# Minibinder design against a pectinesterase inhibitor domain

The target was a pectinesterase inhibitor domain-containing protein from Pentapetalae.

Target sequence: INQHIQNYNFCVTSLQAIPITHVTNLQGVGTVAVELALQNATNTILTIEKMLSSKEFGPFAMNCLRDCLELYADAITMLVDAFVAFLAEHFDIATVLMRTVMDATSTCDEEFTEKKGESTVLAKENYNLFQLSDISSCIIKQVSSVPSQLSHVSP

Its site was a helical surface, with leucines, valines and a phenylalanine among polar and mostly acidic neighbours. A 64-residue minibinder lay against it with two helices.

Starting binder: MDADDRLDRAVIDKLEEPLRALEKWLKDNDDPAYSEFAKFIYKRIKDTIDELEDDVDSDDDDDD

The predicted pose of the binder on its target:
């Protein structure tokens, strides 16, 4: 019970940080959250490509950057599939996909930690996508708890 | 073609799948509110692909 209250408060506090201009309901807020995660992921793809092109990193970091670029490309597919699933009210599928995105950011982080001093290269990017994906999953769970398919037109 | 060009092409190929998913969604759906989100996402992914393609095709200048 206390855990559920703490999770709800975390989700609500995180929702207040999302710009919701032109959003009129919780489903719309969820759509904006997934879109923000997608913007973040595409920006990170371009950042990683620029890092690779700069050739300023050693061989270990370069290999990690290459692996992370592919992880982020896979994340774009997961985010789009989550967006489509969410709009189709397939909330369990959308939640799994958002969790998979979070796992991709963790995998990218873990690659850099194998060598001391490299752990900060994409730390900000991975943290931001992880948080946006977690917020999106939280919103999707809140939407899924509102009776829309099996409910009456009142409350 | 070097290893980074092969990587960029592999990434571009991966990004085609979500573009096709959004194209299908836009074709099958007529909800103005969510269509604008889908179009925005589509354009962002397309622009990302175009930027990656410019890096791969730097030997051939395209007029843009």
């Amino acid at each position: 019970i206390n855990q559920h209250i703490q999770n709800y408060n975390f989700c609500v506090t995180s929702l207040q940080a999302i710009p919701i201009t032109h959003v009129t309901n919780l489903q719309g807020v969820g759509t904006v959250a997934v879109e923000l995660a997608l913007q973040n992921a595409t920006n990170t793809i371009l950042t990683i490509e620029k890092m690779l092109s700069s050739k300023e990193f050693g061989p270990f970091a370069m290999n990690c950057l290459r692996d992370c670029l592919e992880l982020y490309a896979d994340a774009i597919t997961m985010l789009v599939d989550a967006f489509v699933a969410f709009l189709a009210e397939h909330f369990d599928i959308a939640t799994v996909l958002m969790r998979t995105v979070m796992d991709a950011t963790s995998t990218c982080d873990e690659e850099f930690t194998e060598k001391k001093g490299e752990s900060t290269v994409l730390a900000k990017e991975n943290y931001n996508l992880f948080q946006l994906s977690d917020i999106s999953s939280c919103i999707i769970k809140q939407v899924s708890s509102v009776p829309s398919q099996l409910s009456h037109v009142s409350p | 073609m070097d290893a980074d060009d092969r990587l960029d092409r592999a990434v571009i190929d991966k990004l085609e799948e979500p573009l096709r998913a959004l194209e299908k969604w836009l074709k099958d759906n007529d909800d103005p509110a969510y269509s604008e989100f889908a179009k925005f996402i589509y354009k962002r992914i397309k622009d990302t692909i175009d930027e990656l393609e410019d890096d791969v095709d730097s030997d051939d200048d395209d007029d843009d």

All structures and effects on binding were computed predictions, not measurements. Each candidate carried replacements in the binder and was compared with the best design so far.

## Candidate 1: L15S, A21V

All told, the L15S and A21V variant was predicted to bind more weakly. On the binder's first helix, Leu15 had rested against target Ala73 and Ile76, whereas serine made no lasting contact. Binder Val21 reached target Val80 better than alanine had, but probably could not offset the lost hydrophobic packing.

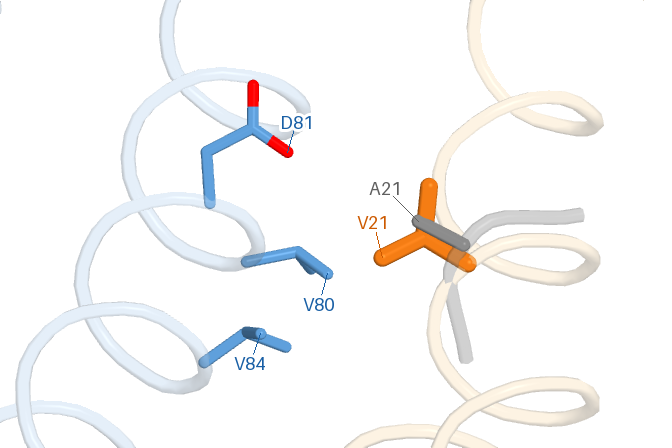
A21V near target Val80, Asp81 and Val84, with the old side chain gray, the new one orange and target residues blue. The close-ups each come from a single predicted structure, whose polar contacts are dashed; the description keeps to bonds found in a majority of the models.

## Candidate 2: D4I, K14T, I45M, E51D

The binder with D4I, K14T, I45M and E51D was a far weaker predicted hit and could not be placed reliably. Isoleucine and threonine could not reproduce the salt bridges from binder Asp4 to target Lys55 and Arg66, or from binder Lys14 to target Asp74. Positions 45 and 51 had met target Ile76 and Leu46, so no single cause stood out.

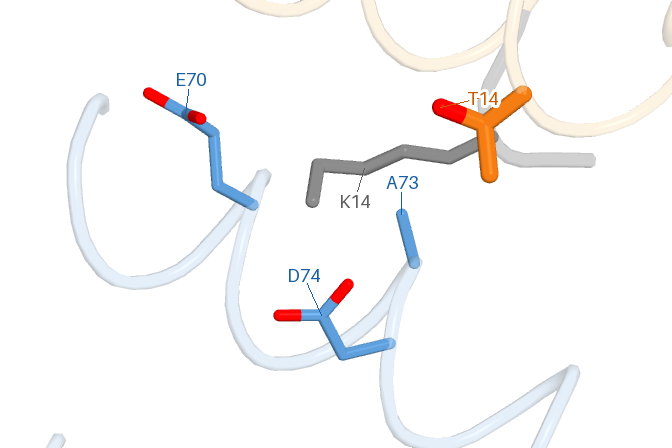
K14T, overlaid on the earlier pose, near target Glu70, Ala73 and Asp74.

## Candidate 3: L15A, R44P, I45E, L52W

Following L15A, R44P, I45E and L52W, modelled binding was severely impaired, with no dependable arrangement of the complex. Binder Leu15 and Ile45 had both covered target Ile76; one became small and the other charged. Proline may also have disturbed the second helix, and tryptophan added bulk where leucine had met target Glu49.

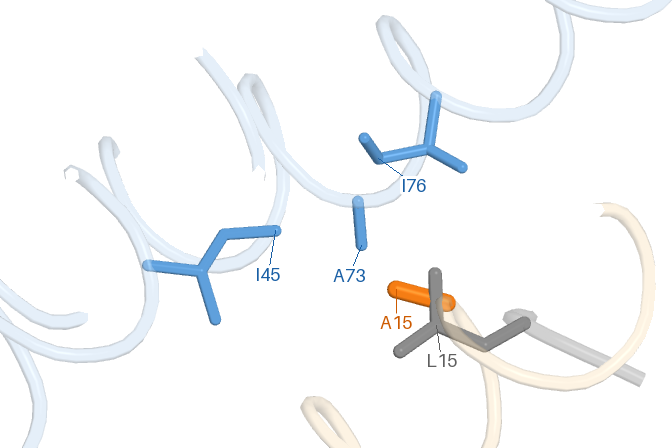
L15A near target Ile45, Ala73 and Ile76.

## Candidate 4: L15A, A38K

Against L15A with A38K, the best design so far held a large predicted advantage. Binder Ala15 still touched target Ala73 and Ile76, but Lys38 lost alanine's contact with target Phe83, and the binder shifted. A long, charged side chain probably suited that aromatic neighbour poorly, although it was not tested alone.

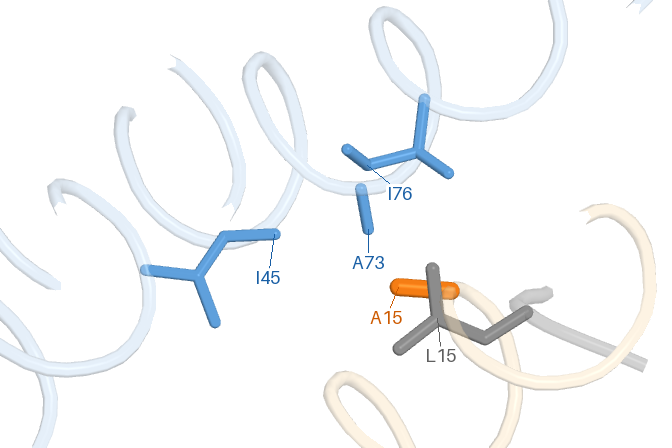
L15A beside target Ile45, Ala73 and Ile76.

## Candidate 5: D8Y, A21E, L22P, F37Y

With D8Y, A21E, L22P and F37Y, the binder was expected to bind far less avidly, and its position became uncertain. Proline threatened the first helix where binder Leu22 had covered target Val80 and Phe83. Binder Tyr37 added a hydroxyl near target Val32 and Phe83, while Glu21 brought an acid towards target Asp81. Removing the Asp8 charge near target Glu49 did not rescue the combination.

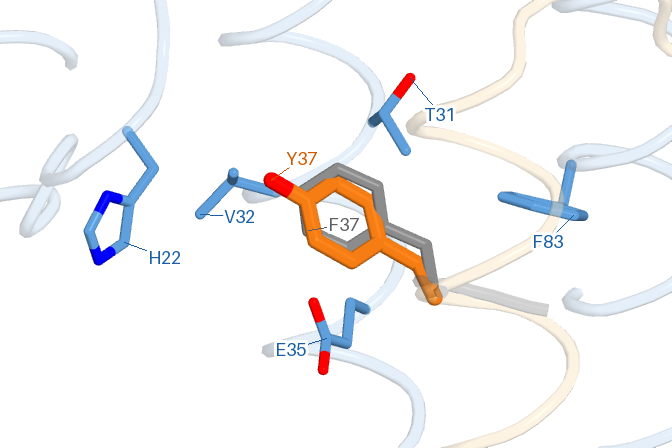
F37Y, overlaid on the earlier pose, near target His22, Thr31, Val32, Glu35 and Phe83.

## Candidate 6: D4T, L7T

Overall, the D4T and L7T variant was predicted to bind more strongly. Binder Thr4 traded aspartate's salt bridges for packing against target Leu52 and a hydrogen bond to Arg66. Binder Thr7 kept leucine's contacts with target Arg66 and Leu69, while binder Val11 gained target Glu70 and Ala73. The compact threonines may have let the helix settle closer. Both were carried forward.

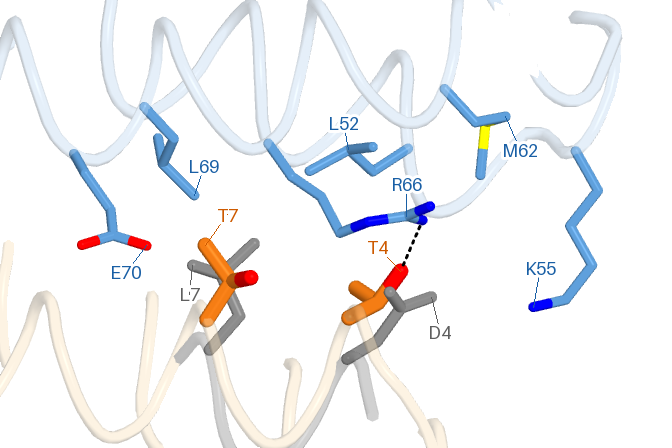
L7T and D4T near target Leu52, Lys55, Met62, Arg66, Leu69 and Glu70.

## Candidate 7: P18R, A38V, R44G, E51S

The binder with P18R, A38V, R44G and E51S was a weaker predicted hit. Binder Arg18 gained a salt bridge to target Asp81 but lost proline's contact with Ile76, while binder Val38 stayed against target Phe83. Binder Gly44 gave up hydrogen bonds to target Thr42 and Asn43, and binder Ser51 only grazed target Leu46. Lost packing and a more flexible helix may have outweighed the new charge pair.

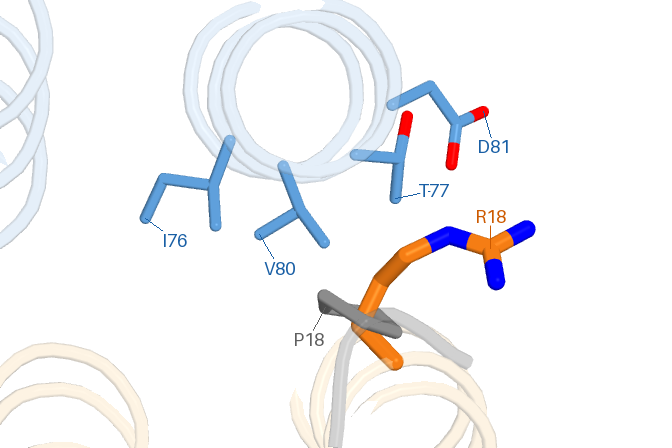
P18R near target Ile76, Thr77, Val80 and Asp81.

## Candidate 8: A3V, F37V, R44P, T48V

After A3V, F37V, R44P and T48V, predicted binding fell sharply. Binder Val3 and Val48 stayed against target Arg66 and Leu46, respectively, but Val37 lost target Val32 and Glu35. Binder Pro44 touched the target without arginine's hydrogen bonds and may have strained the helix. Far away, binder Thr4 lost its hold on target Leu52 and Arg66.

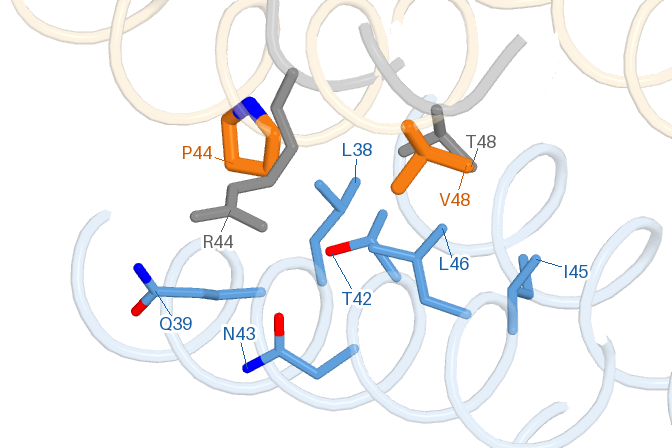
R44P and T48V near target Leu38, Gln39, Thr42, Asn43, Ile45 and Leu46.

## Candidate 9: A33F, I41M, R44D, D55E

With A33F, I41M, R44D and D55E, the predicted advantage went to the variant. Binder Phe33 reached target Gly28, which alanine had not, and a glycine leaves room for a ring. Flexible binder Met41 kept target Leu38 and Phe83 and added Glu35. Binder Asp44 lost arginine's hydrogen bonds but met target Leu38, and the longer Glu55 hydrogen-bonded to target Ser53. Better coverage plausibly helped, though no replacement could be credited alone. All four were carried forward.

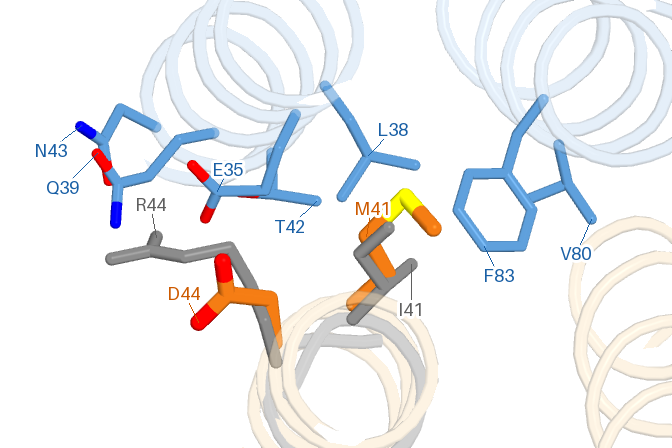
R44D and I41M near target Glu35, Leu38, Gln39, Thr42, Asn43, Val80 and Phe83.

## Candidate 10: T7F, L15M, Y34E, F37V

With T7F, L15M, Y34E and F37V, the binder was expected to bind less avidly. Binder Phe7 lost target Glu70, and Met15 left target Ala73 and Ile76 for Ile45. Binder Glu34 hydrogen-bonded to target Gln27 but lost Thr31, while binder Val37 exchanged target Val32 for Phe83. The rearranged packing apparently fitted less well.

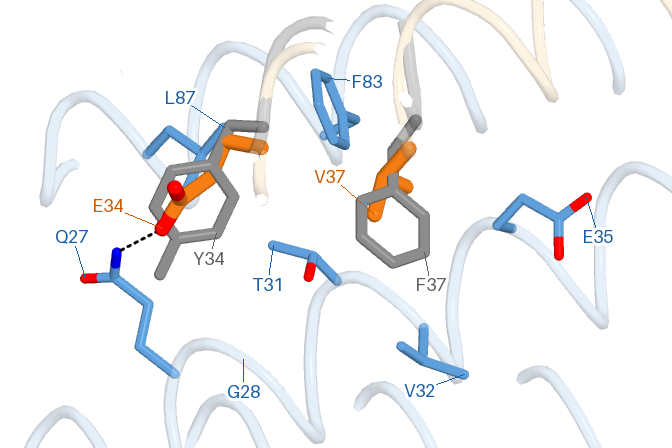
Y34E and F37V near target Gln27, Gly28, Thr31, Val32, Glu35, Phe83 and Leu87.

## Candidate 11: E17Y, I45W

Taken together, E17Y and I45W gave far weaker predicted binding and no trustworthy placement. Binder Glu17 had lain against target Thr77, near Asp81, whereas binder Ile45 had sat against target Leu38 and Ile76. Tryptophan may have been too large for that hydrophobic spot, though the tyrosine could have contributed.

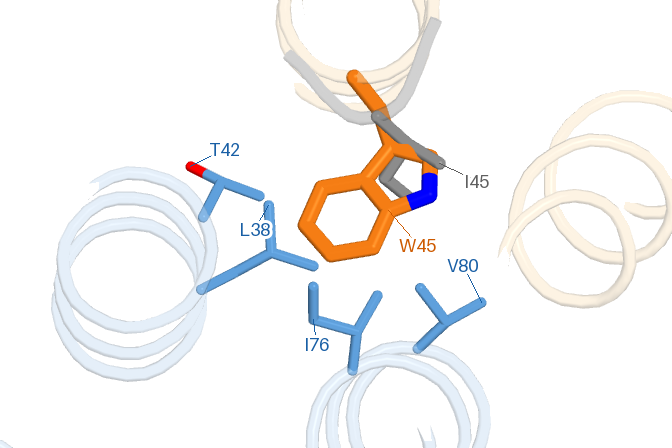
I45W, overlaid on the earlier pose, near target Leu38, Thr42, Ile76 and Val80.

## Candidate 12: E17M, F33L

The binder with E17M and F33L was a comparable predicted hit and was not kept. Binder Met17 removed a like charge near target Asp81 but only brushed Thr77. Binder Leu33 lost target Gly28, suggesting that this contact was dispensable or its loss was offset.

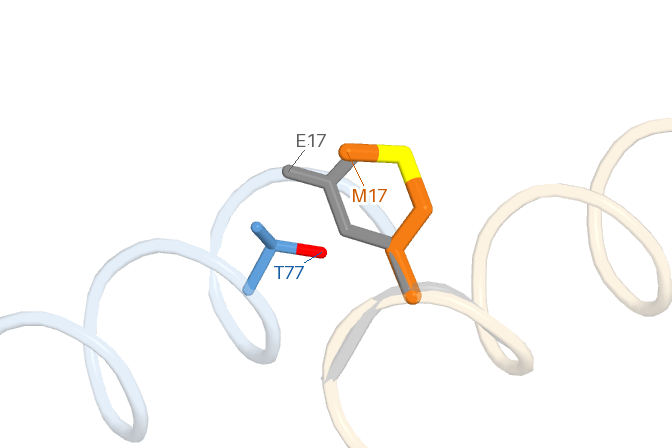
E17M near target Thr77.

## Candidate 13: M41F, I45A

Following M41F and I45A, modelled binding was greatly impaired and the binder's position unresolved. These binder positions, a turn apart, had together covered target Leu38, Ile76 and Phe83. A rigid ring beside a shortened side chain probably could not reproduce that fit.

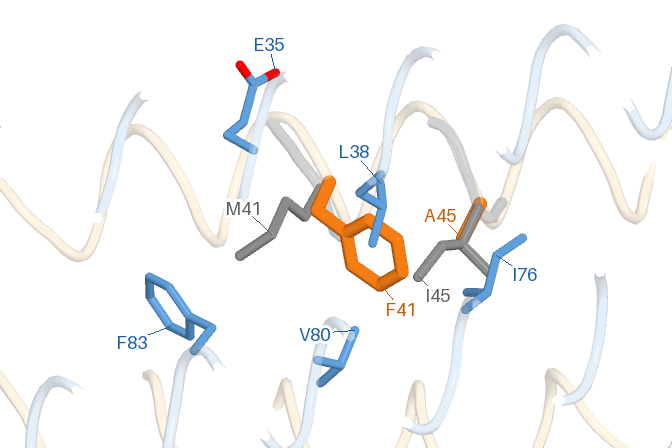
M41F and I45A, overlaid on the earlier pose, near target Glu35, Leu38, Ile76, Val80 and Phe83.

## Candidate 14: P18A, A21K, Y34A, D44A

P18A, A21K, Y34A and D44A roughly tied with the best design so far in predicted binding and were not retained. All three alanines reduced contact, with binder Ala18 keeping target Thr77 and binder Ala34 keeping target Leu87. Compensation may have come from binder Lys21 pairing with target Asp81, and binder Phe33 reaching target Thr31 and Val32.

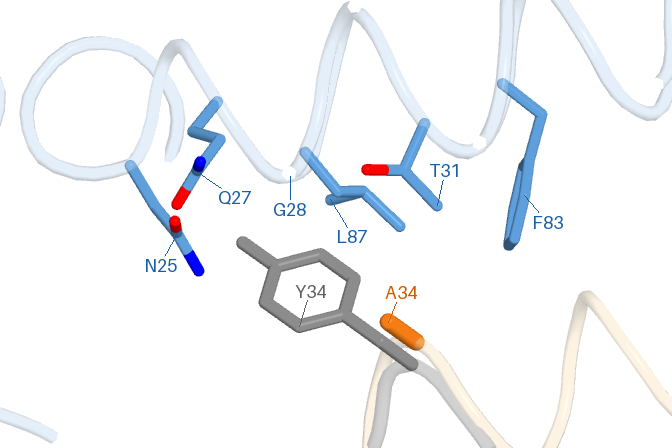
Y34A near target Asn25, Gln27, Gly28, Thr31, Phe83 and Leu87.

## Candidate 15: F40R, D44F

With F40R and D44F, the binder was expected to bind much as before, so neither was kept. Binder Arg40 formed a salt bridge with target Glu35, which phenylalanine had scarcely reached. Binder Phe44 gained target Glu35 and Gln39 but lost Thr42. The contacts did not explain why this brought no benefit.

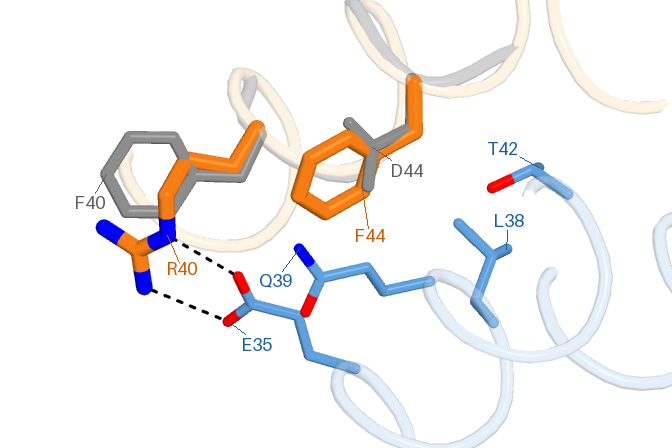
D44F and F40R near target Glu35, Leu38, Gln39 and Thr42.

## Candidate 16: D8E, F33L

All told, the D8E and F33L variant was predicted to bind about the same and was set aside. Binder Glu8 left a negative charge near target Glu49, just as aspartate had. Leu33 again lost target Gly28 at no evident cost.

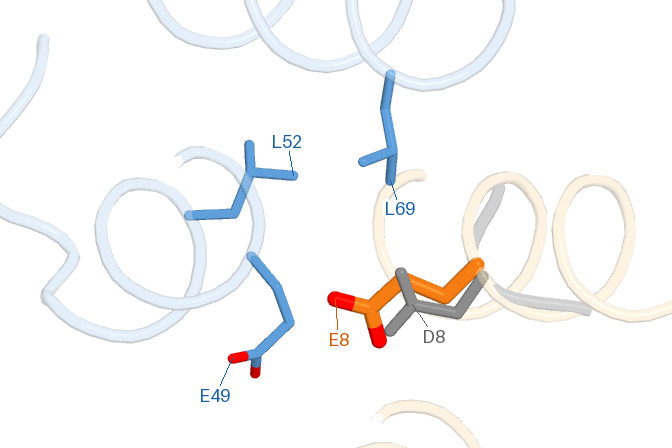
D8E near target Glu49, Leu52 and Leu69.

## What the target wants from a binder

The best design overall was candidate 9, combining D4T, L7T, A33F, I41M, R44D and D55E. It had a confidently modelled interface and better predicted binding than the start.

Final binder: MDATDRTDRAVIDKLEEPLRALEKWLKDNDDPFYSEFAKFMYKDIKDTIDELEDEVDSDDDDDD

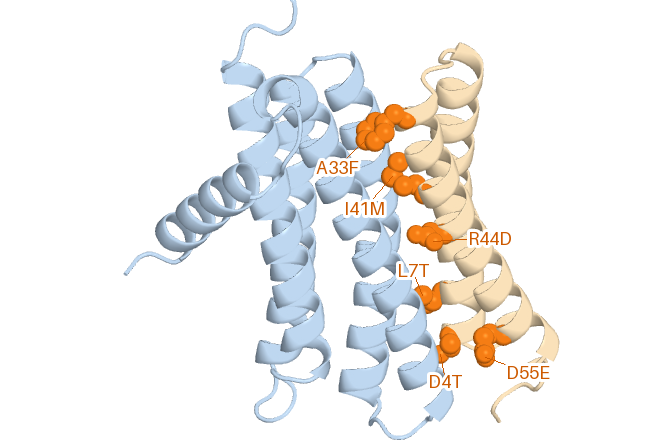
The final complex, with the target pale blue, the binder pale orange and side chains that differ from the start as orange spheres.

The predictions favored hydrophobic coverage of target Leu38, Ile76, Val80 and Phe83 by binder Leu15, Leu22, Ala38, Met41 and Ile45. Every candidate altering Leu15 or Ile45 fared worse, though always alongside other replacements, which suggested keeping medium-sized aliphatic side chains there. Binder Trp25 and Phe37 supplied flanking aromatic contacts, Thr4 and Thr7 together suited the region around target Arg66, and binder Lys14 paired with target Asp74.

Binder positions 17, 33, 40 and 44 appeared more tolerant, and added salt bridges did not by themselves guarantee a gain. The predictions argued against new prolines within the helices, and against charges or large changes in size at the hydrophobic centre.